Designing a minibinder for a lipocalin family protein from Aureivirga

The starting design is a 66-residue minibinder with three helices, which lies across the strands and neighbouring loops of a lipocalin family protein from Aureivirga. Every structure and outcome here is computed rather than measured.

Target sequence, possibly one domain of the protein: MKNLFKLLVLIILFTGCSSDDDSNEILDTPPPFSIINTWVVDSQVDGGEEIALNDCNSKYSMEVRGDNTCTVNRYLKNGEGDCINYTSELKWKQNNDGQFHFESDDGYFHAEGILIEDVLFVILFYENEFRRYKMVLN

Starting binder sequence: NKFSERQEKQKYEIVSDEGKKKFERFIEIFAGKNGELAKKIKKALEKLYENMKKEYEEYLEAKAKQ

The predicted pose of the binder on its target:
């Protein structure tokens, strides 16, 4: 019993520590993050200019789910300053280059996503313009 | 049809001199100019640009065969 326990401990430590050359693991290589999260806008770029976030447009979010669906919540002020929510349902897939594609069933909303660590960069085509978002975890 | 119209607008943004400048500014704003993370972001966004450019070239090829 003692010898079996020591053997199991040795195996765990040995396999966990050394042989994978995860030792290149300068260990600045964290595990990959998942796209399956709720993402909120951190910054937005339109027409080559950074767009100032306010109490309304800062609530922009994307809920990406494991069943390949995504809910986009847009928040826009109307002419009276009311913050109006618009919801769109998208489907997503990961392309062979590791990038993400989002599209509504009618193709009206189309987006490409790139996940770098815990930051999601989204390029959304809407109304004849690319809108560019830097999204962070909620 | 709707897909073709979307691709035309997107391709113009990719291949025009103005579109290229906007894309370069987008990279600078989101990735910054220096640092290891900025290099990773820049590389990923440049790859996305090349993929979009390839799609446009394939579109032109298909259109020319009509």
């Amino acid at each position: 019993m003692k010898n079996l326990f020591k053997l199991l401990v040795l195996i765990i430590l040995f396999t966990g520590c050394s042989s994978d050359d995860d030792s290149n693991e300068i260990l600045d290589t964290p595990p990959p993050f998942s796209i399956i999260n709720t993402w909120v806008v951190d910054s937005q770029v339109d027409g080559g200019e950074e767009i100032a976030l306010n109490d309304c447009n800062s609530k922009y979010s994307m809920e990406v789910r494991g069943d390949n669906t995504c809910t986009v919540n847009r928040y826009l002020k109307n002419g009276e300053g009311d913050c109006i929510n618009y919801t769109s349902e998208l489907k997503w897939k990961q392309n062979n280059d590791g990038q993400f594609h989002f599209e509504s069933d009618d193709g009206y909303f189309h987006a490409e996503g790139i996940l770098i660590e815990d930051v999601l960069f989204v390029i959304l085509f809407y109304e004849n313009e690319f809108r560019r978002y830097k999204m962070v975890l909620n | 049809n709707k897909f073709s119209e979307r691709q035309e607008k997107q391709k113009y943004e990719i291949v025009s001199d103005e579109g290229k400048k906007k894309f370069e500014r987008f990279i600078e704003i989101f990735a910054g100019k220096n640092g290891e993370l900025a290099k990773k972001i820049k590389k990923a966004l440049e790859k996305l640009y090349e993929n979009m450019k390839k799609e446009y070239e394939e579109y032109l090829e298909a259109k020319a065969k009509q």

The binder's first helix covers target His110, Phe125 and Phe130. Its second lays Phe26 and Phe30 over a patch that includes target Val45, Phe121, Ile123 and Arg132. Its third rests on target Ile114 and Ile116, with polar links to Asp97 and Glu117. Each variant edits the running best, initially this design, and is compared with it.

1. Q: What happens with valine in place of Arg25 and arginine in place of Lys47?

A: Predicted binding is weaker. Arg25, on helix 2, hydrogen-bonds to the backbone of target Gly48, while Lys47, on helix 3, touches target Asp97. Valine's side chain cannot form that bond, a possible cost, but the variant has no reliable pose and the edits cannot be separated.

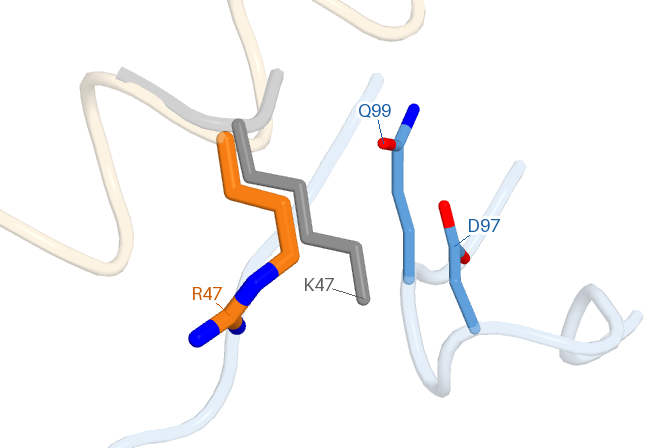
Arginine in place of Lys47 near target Asp97 and Gln99, with the old side chain gray, the new one orange and target residues blue. Dashes in these pictures mark polar contacts in a single prediction; the description keeps to bonds found in a majority of the models.

2. Q: How does helix 1 take valine in place of Lys2 and aspartate in place of Glu13?

A: Predicted binding is about the same. Lys2 only grazes the target loop from Asp106 to Tyr108, and Glu13 lies against target Phe130. Aspartate keeps the charge on a shorter chain, though the new contacts are uncertain.

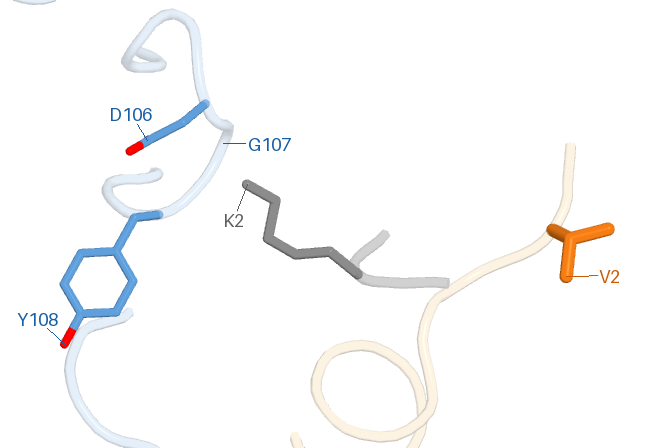
Valine in place of Lys2, laid onto the earlier pose, beside target Asp106, Gly107 and Tyr108.

3. Q: What about valine in place of Met52?

A: This gives weaker predicted binding. Met52 extends from helix 3 to target Phe130. Valine is shorter and less suited to helices, so it may lose that contact, although the model cannot place the variant with confidence.

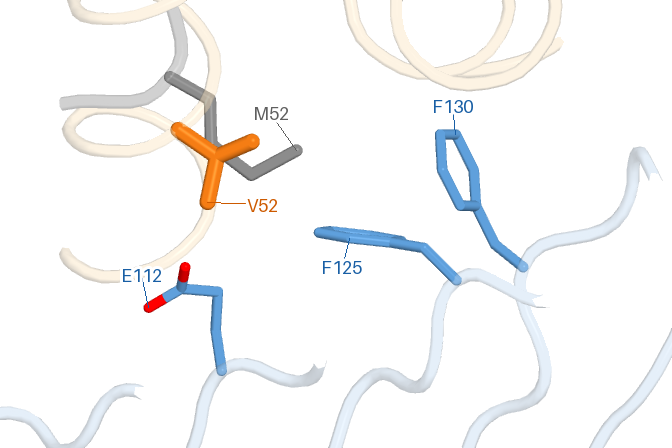
Valine in place of Met52, with target Glu112, Phe125 and Phe130.

4. Q: Suppose helix 1 carries tyrosine in place of Gln10 and leucine in place of Glu13?

A: Little changes in predicted binding. Gln10 lies against target Phe125, and both original residues touch target Phe130. More hydrophobic side chains might seem to suit those rings, but no benefit appears and the pose is uncertain.

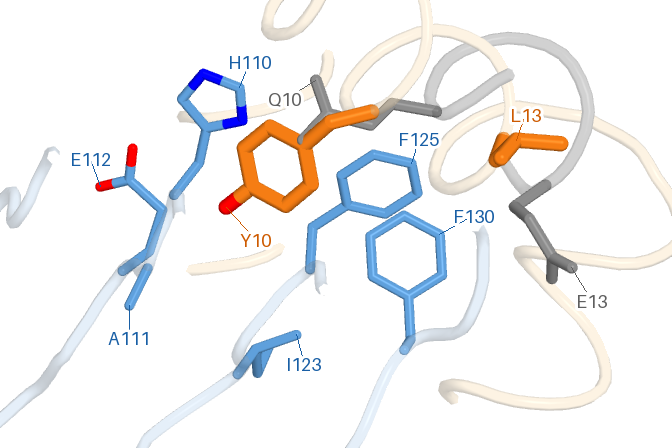
Tyrosine in place of Gln10 and leucine in place of Glu13, near target Phe125 and Phe130.

5. Q: What does leucine in place of Lys47 do?

A: It leaves predicted binding essentially level. Lys47 touches target Asp97 without forming a salt bridge, which may be why its charge seems dispensable. Where the leucine sits is unresolved.

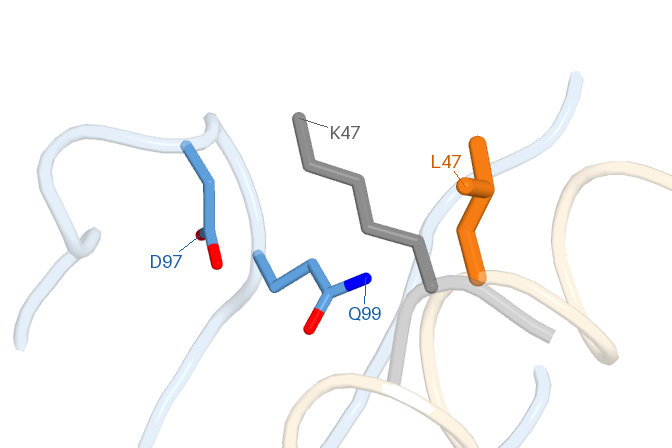
Leucine in place of Lys47, beside target Asp97 and Gln99.

6. Q: What follows from aspartate in place of Phe30?

A: Predicted binding is far stronger, and this becomes the running best. Phe30, on helix 2, spreads over target Ser43, Val45, Phe121, Arg132, Tyr133 and Lys134. Asp30 still touches Phe121 and forms a salt bridge with Arg132. The binder shifts, bringing its Lys22 and Phe26 onto target Phe130 and its Gln7 into a hydrogen bond with target Glu103, while helix 3 gives up some packing. The charge pair may help, as may removing a rigid ring that could have hindered this fit.

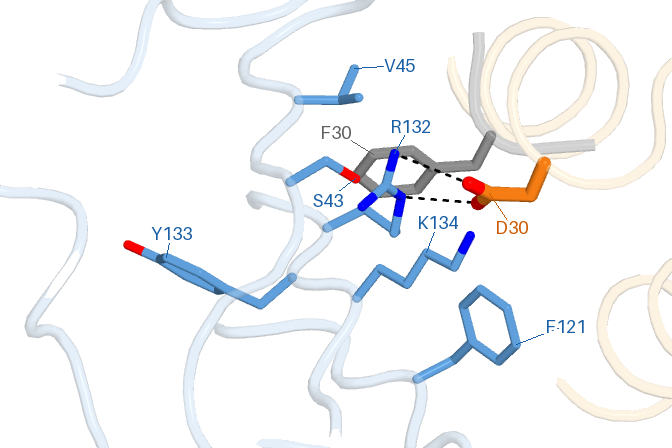
Aspartate in place of Phe30, among target Val45, Phe121, Arg132 and Lys134.

7. Q: How does helix 2 fare with leucine in place of both Phe23 and Arg25?

A: Much weaker binding is predicted. Phe23 rests on target Ile123, and Arg25 bonds to the backbone of target Gly48. The leucines remove both a ring and a hydrogen-bond donor. Either could matter, and no dependable pose emerges to distinguish them.

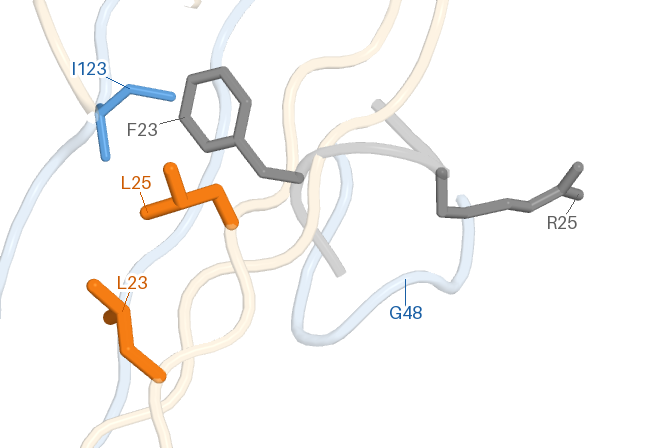
Leucine in place of Phe23 and Arg25, laid onto the earlier pose, with target Gly48 and Ile123.

8. Q: What is the effect of tyrosine in place of Lys40?

A: Predicted binding weakens. Lys40, on helix 3, makes a salt bridge with target Glu117, whereas tyrosine merely brushes target Ile116. The likely cost is a charge pair given up for very little packing.

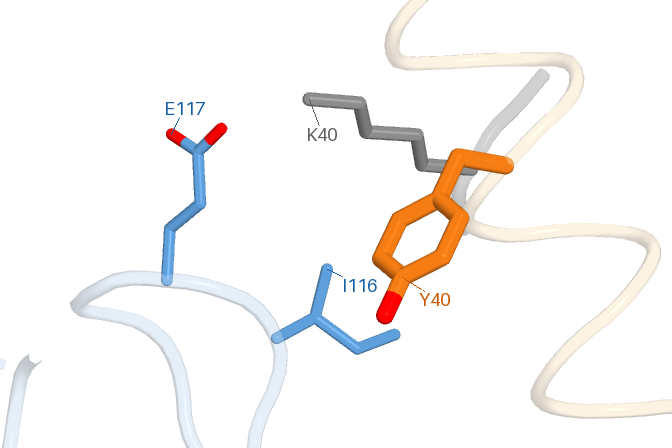
Tyrosine in place of Lys40, near target Ile116 and Glu117.

9. Q: And asparagine in place of Phe26?

A: The prediction is for weaker binding. From helix 2, Phe26 covers target Val45, Ile123, Phe130 and Arg132. Asparagine keeps only Val45 and adds a hydrogen bond to the backbone of target Gly48. That bond apparently cannot make up for a broad ring on a largely nonpolar patch.

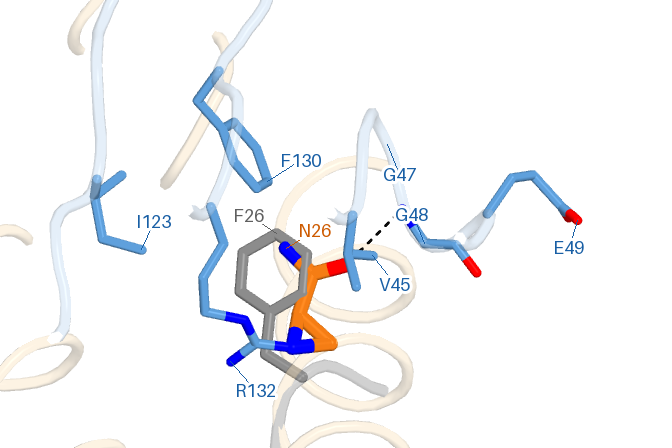
Asparagine in place of Phe26, with target Val45, Gly48, Ile123, Phe130 and Arg132.

10. Q: What comes of tyrosine in place of Lys22 and valine in place of Lys43?

A: Predicted binding is far weaker. Tyr22, on helix 2, touches target Gly47 and Phe130 just as lysine does, and position 43, on helix 3, has no lasting contact in either form. Elsewhere, binder Gln10 loses a hydrogen bond to the backbone of target Glu127, while binder Lys9 gains one to target Asn128. These contacts do not explain so large a drop.

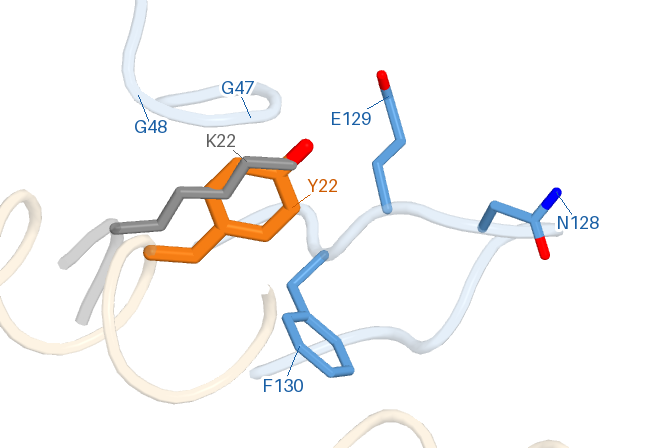
Tyrosine in place of Lys22, near target Gly47 and Phe130.

11. Q: What if we have leucine in place of Asp30 and alanine in place of Leu45?

A: Binding is predicted to be much weaker. Leucine cannot keep the salt bridge to target Arg132, and alanine trims a helix 3 side chain that rests on target Phe121. Either loss could contribute, but the pose is unreliable and neither edit is tested alone.

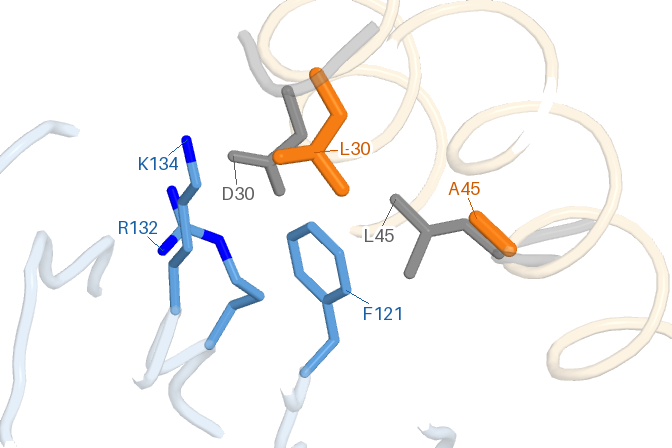
Leucine in place of Asp30 and alanine in place of Leu45, laid onto the earlier pose, with target Phe121 and Arg132.

12. Q: How does valine in place of Gln7 turn out?

A: Predicted binding holds roughly steady. Gln7, on helix 1, hydrogen-bonds to target Glu103 and touches His110, while valine makes no persistent contact. Those interactions seem to add little here, perhaps because water can satisfy the same polar groups.

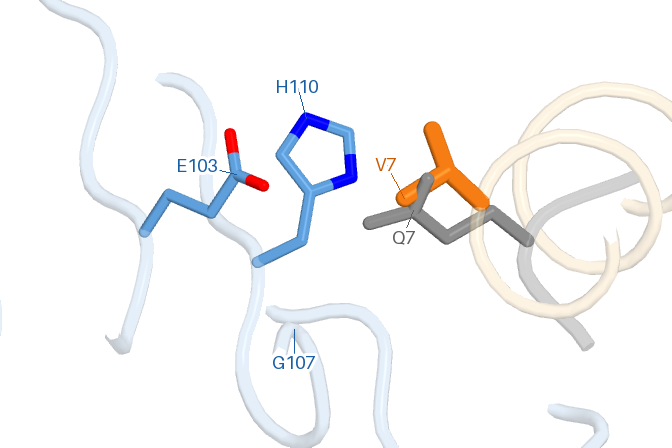
Valine in place of Gln7, near target Glu103 and His110.

13. Q: What happens with asparagine in place of Gln10 and methionine in place of Asp30?

A: Predicted binding is stronger, and both edits enter the running best. Position 10 trades target Phe125 and a backbone bond to Glu127 for contact with Phe130. Met30 gives up the salt bridge but lies along target Gln44, Val45, Phe121, Tyr133 and Lys134. As the pose shifts, binder Arg6 settles on target His110, Phe125 and Phe130, and binder Gln7 loses its contacts. Flexible methionine may fit better than the original phenylalanine, though neither edit can take sole credit.

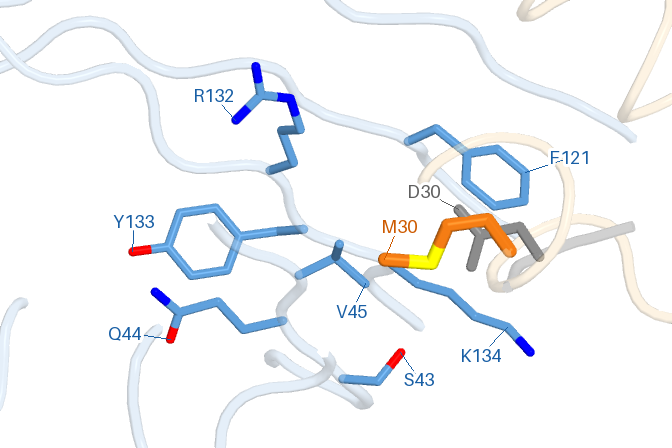
Methionine in place of Asp30, among target Gln44, Val45, Phe121, Tyr133 and Lys134.

14. Q: What about tyrosine in place of Phe23 and histidine in place of Asn34?

A: Stronger binding is predicted, so the running best takes both edits. Tyr23 keeps an aromatic ring on target Ile123, and position 34, in a binder loop, has no regular target contact before or after. Binder Lys22 gains target Gly48, while binder Phe26 leaves Ile123. These small changes do not clearly account for the gain.

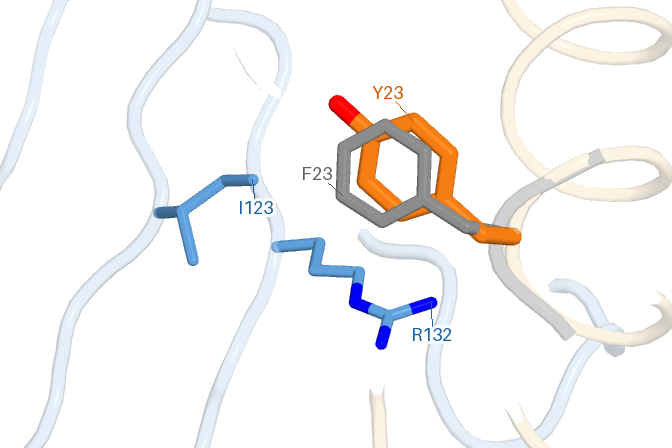
Tyrosine in place of Phe23, beside target Ile123 and Arg132.

15. Q: What does leucine in place of Lys11 do?

A: It makes predicted binding far weaker. Lys11, on helix 1, has no stable target contact, and leucine only skims target Phe130. Yet the binder shifts: its Lys2 leaves target Gly107 and Tyr108, and its Arg6 leaves His110. Despite new packing elsewhere, the edit may unsettle helix 1 indirectly.

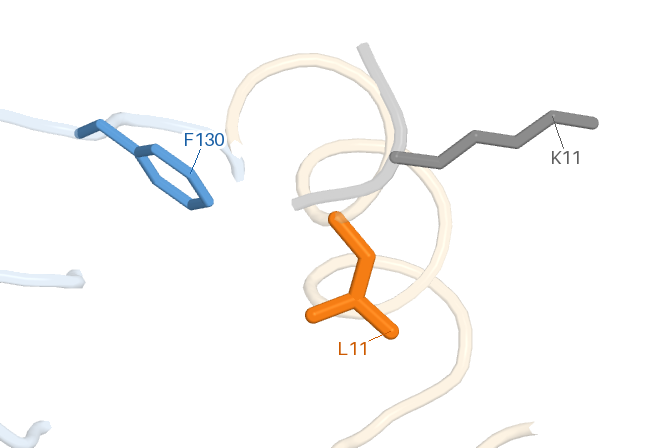
Leucine in place of Lys11, near target Phe130.

16. Q: Suppose leucine in place of Lys11 comes with glutamine in place of Lys22?

A: Predicted binding is weaker than for the running best. Gln22 keeps lysine's contacts with target Gly47 and Gly48, and Leu11 makes no steady contact. The same Lys2 and Arg6 contacts disappear as with Leu11 alone, suggesting that leucine is the liability and glutamine at most softens it.

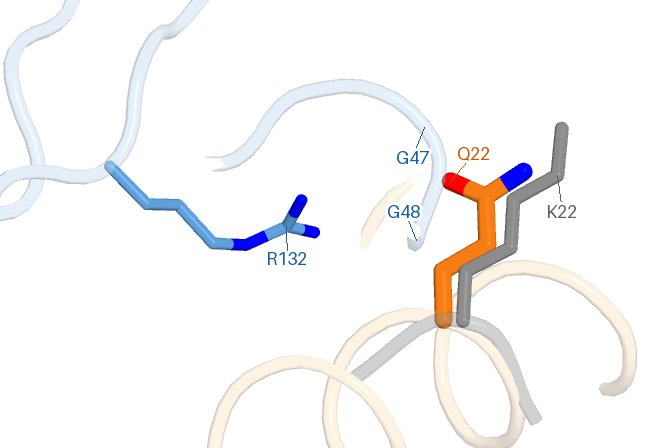
Glutamine in place of Lys22, with target Gly47, Gly48 and Arg132.

17. Q: What follows from lysine in place of Arg6?

A: Far weaker binding is predicted. Arg6, on helix 1, lies against target His110, Phe125 and Phe130, but lysine touches only Tyr108. The pose moves, and binder Lys2 and Lys9 lose contacts too. Since the charge is unchanged, arginine's flat guanidinium group, well suited to aromatic rings, is probably what matters.

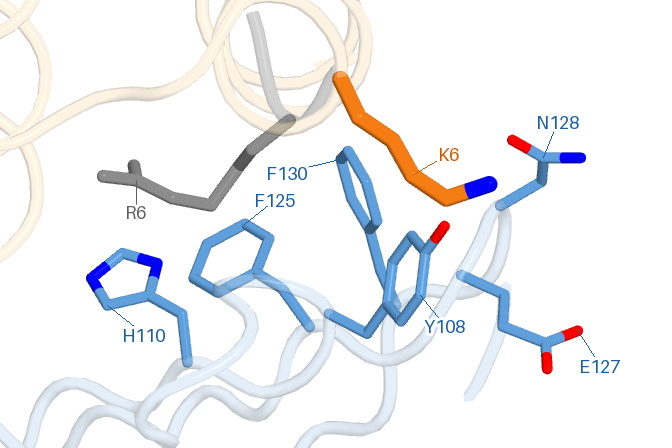
Lysine in place of Arg6, among target Tyr108, His110, Phe125 and Phe130.

18. Q: How does valine in place of Gln7 fare in the present running best?

A: Here predicted binding is weaker. Neither residue holds a target contact, but binder Lys2 loses target Gly107 and Tyr108, and binder Arg6 loses Phe125. The same edit was neutral earlier, so its cost may depend on how helix 1 now sits.

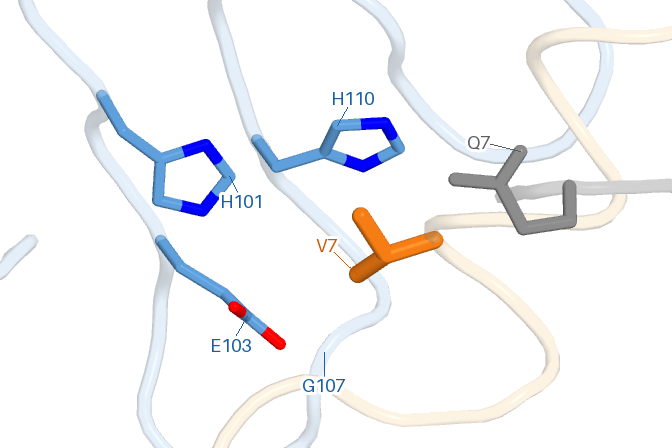
Valine in place of Gln7, with the old binder laid onto the new pose, near target Glu103 and His110.

19. Q: And valine in place of Arg6?

A: Predicted binding comes out weaker. Valine touches target Tyr108 and Glu127 instead of the rings that arginine covers, which again suggests a need for guanidinium. Binder Ser4 and Gln7 gain hydrogen bonds to the backbone of target Gly107 and to Glu103, respectively, perhaps explaining why valine costs less than lysine.

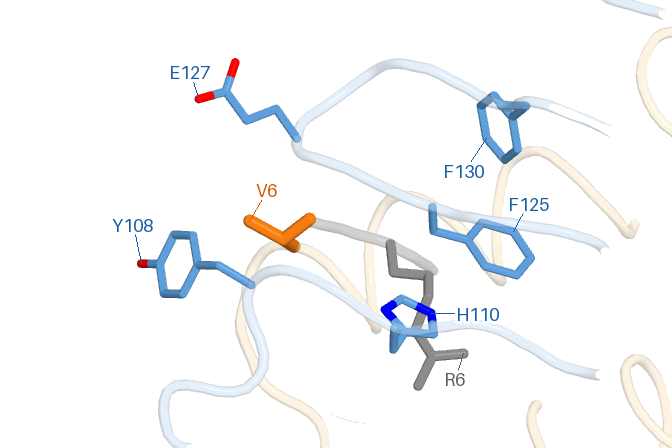
Valine in place of Arg6, with target Tyr108, His110, Phe125, Glu127 and Phe130.

The overall best is variant 14, with a confidently modelled interface and far stronger predicted binding than the start. It carries asparagine in place of Gln10, tyrosine in place of Phe23, methionine in place of Phe30 and histidine in place of Asn34.

Final binder sequence: NKFSERQEKNKYEIVSDEGKKKYERFIEIMAGKHGELAKKIKKALEKLYENMKKEYEEYLEAKAKQ

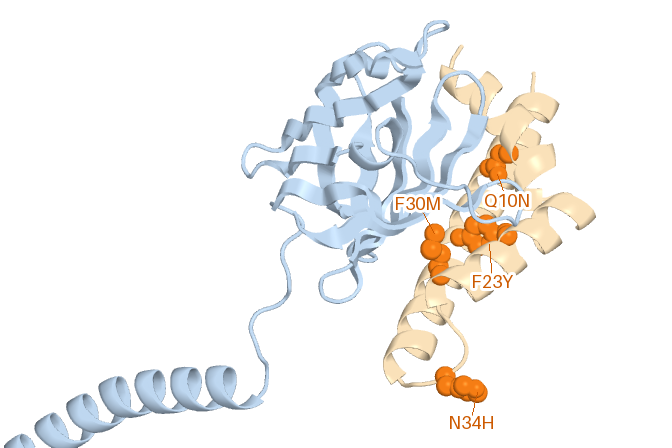
The whole final complex, with the target pale blue, the binder pale orange and side chains that differ from the start as orange spheres.

What does this target want from a binder? On helix 1, the predictions favor arginine at position 6 against target His110, Phe125 and Phe130. On helix 2, they favor phenylalanine at 26 over target Val45 and Arg132. Position 30 does well with aspartate paired to target Arg132, or with methionine along Val45 and Phe121 when Asn10 accompanies it. A ring at 23 on target Ile123 and arginine at 25 beside Gly48 also look useful, though the evidence comes from paired edits.

On helix 3, the favored design lays Ile41, Ala44, Leu45 and Leu48 over target Ile114, Ile116, Phe121 and Ile123, with a long methionine at 52 reaching Phe130. Lysine is preferred to tyrosine at 40, near target Glu117.

The predictions argue against phenylalanine at 30, a small polar residue at 26, valine at 52, and lysine or valine at 6. They also favor leaving Gln7 and Lys11 polar, even though neither holds onto the target in the final design.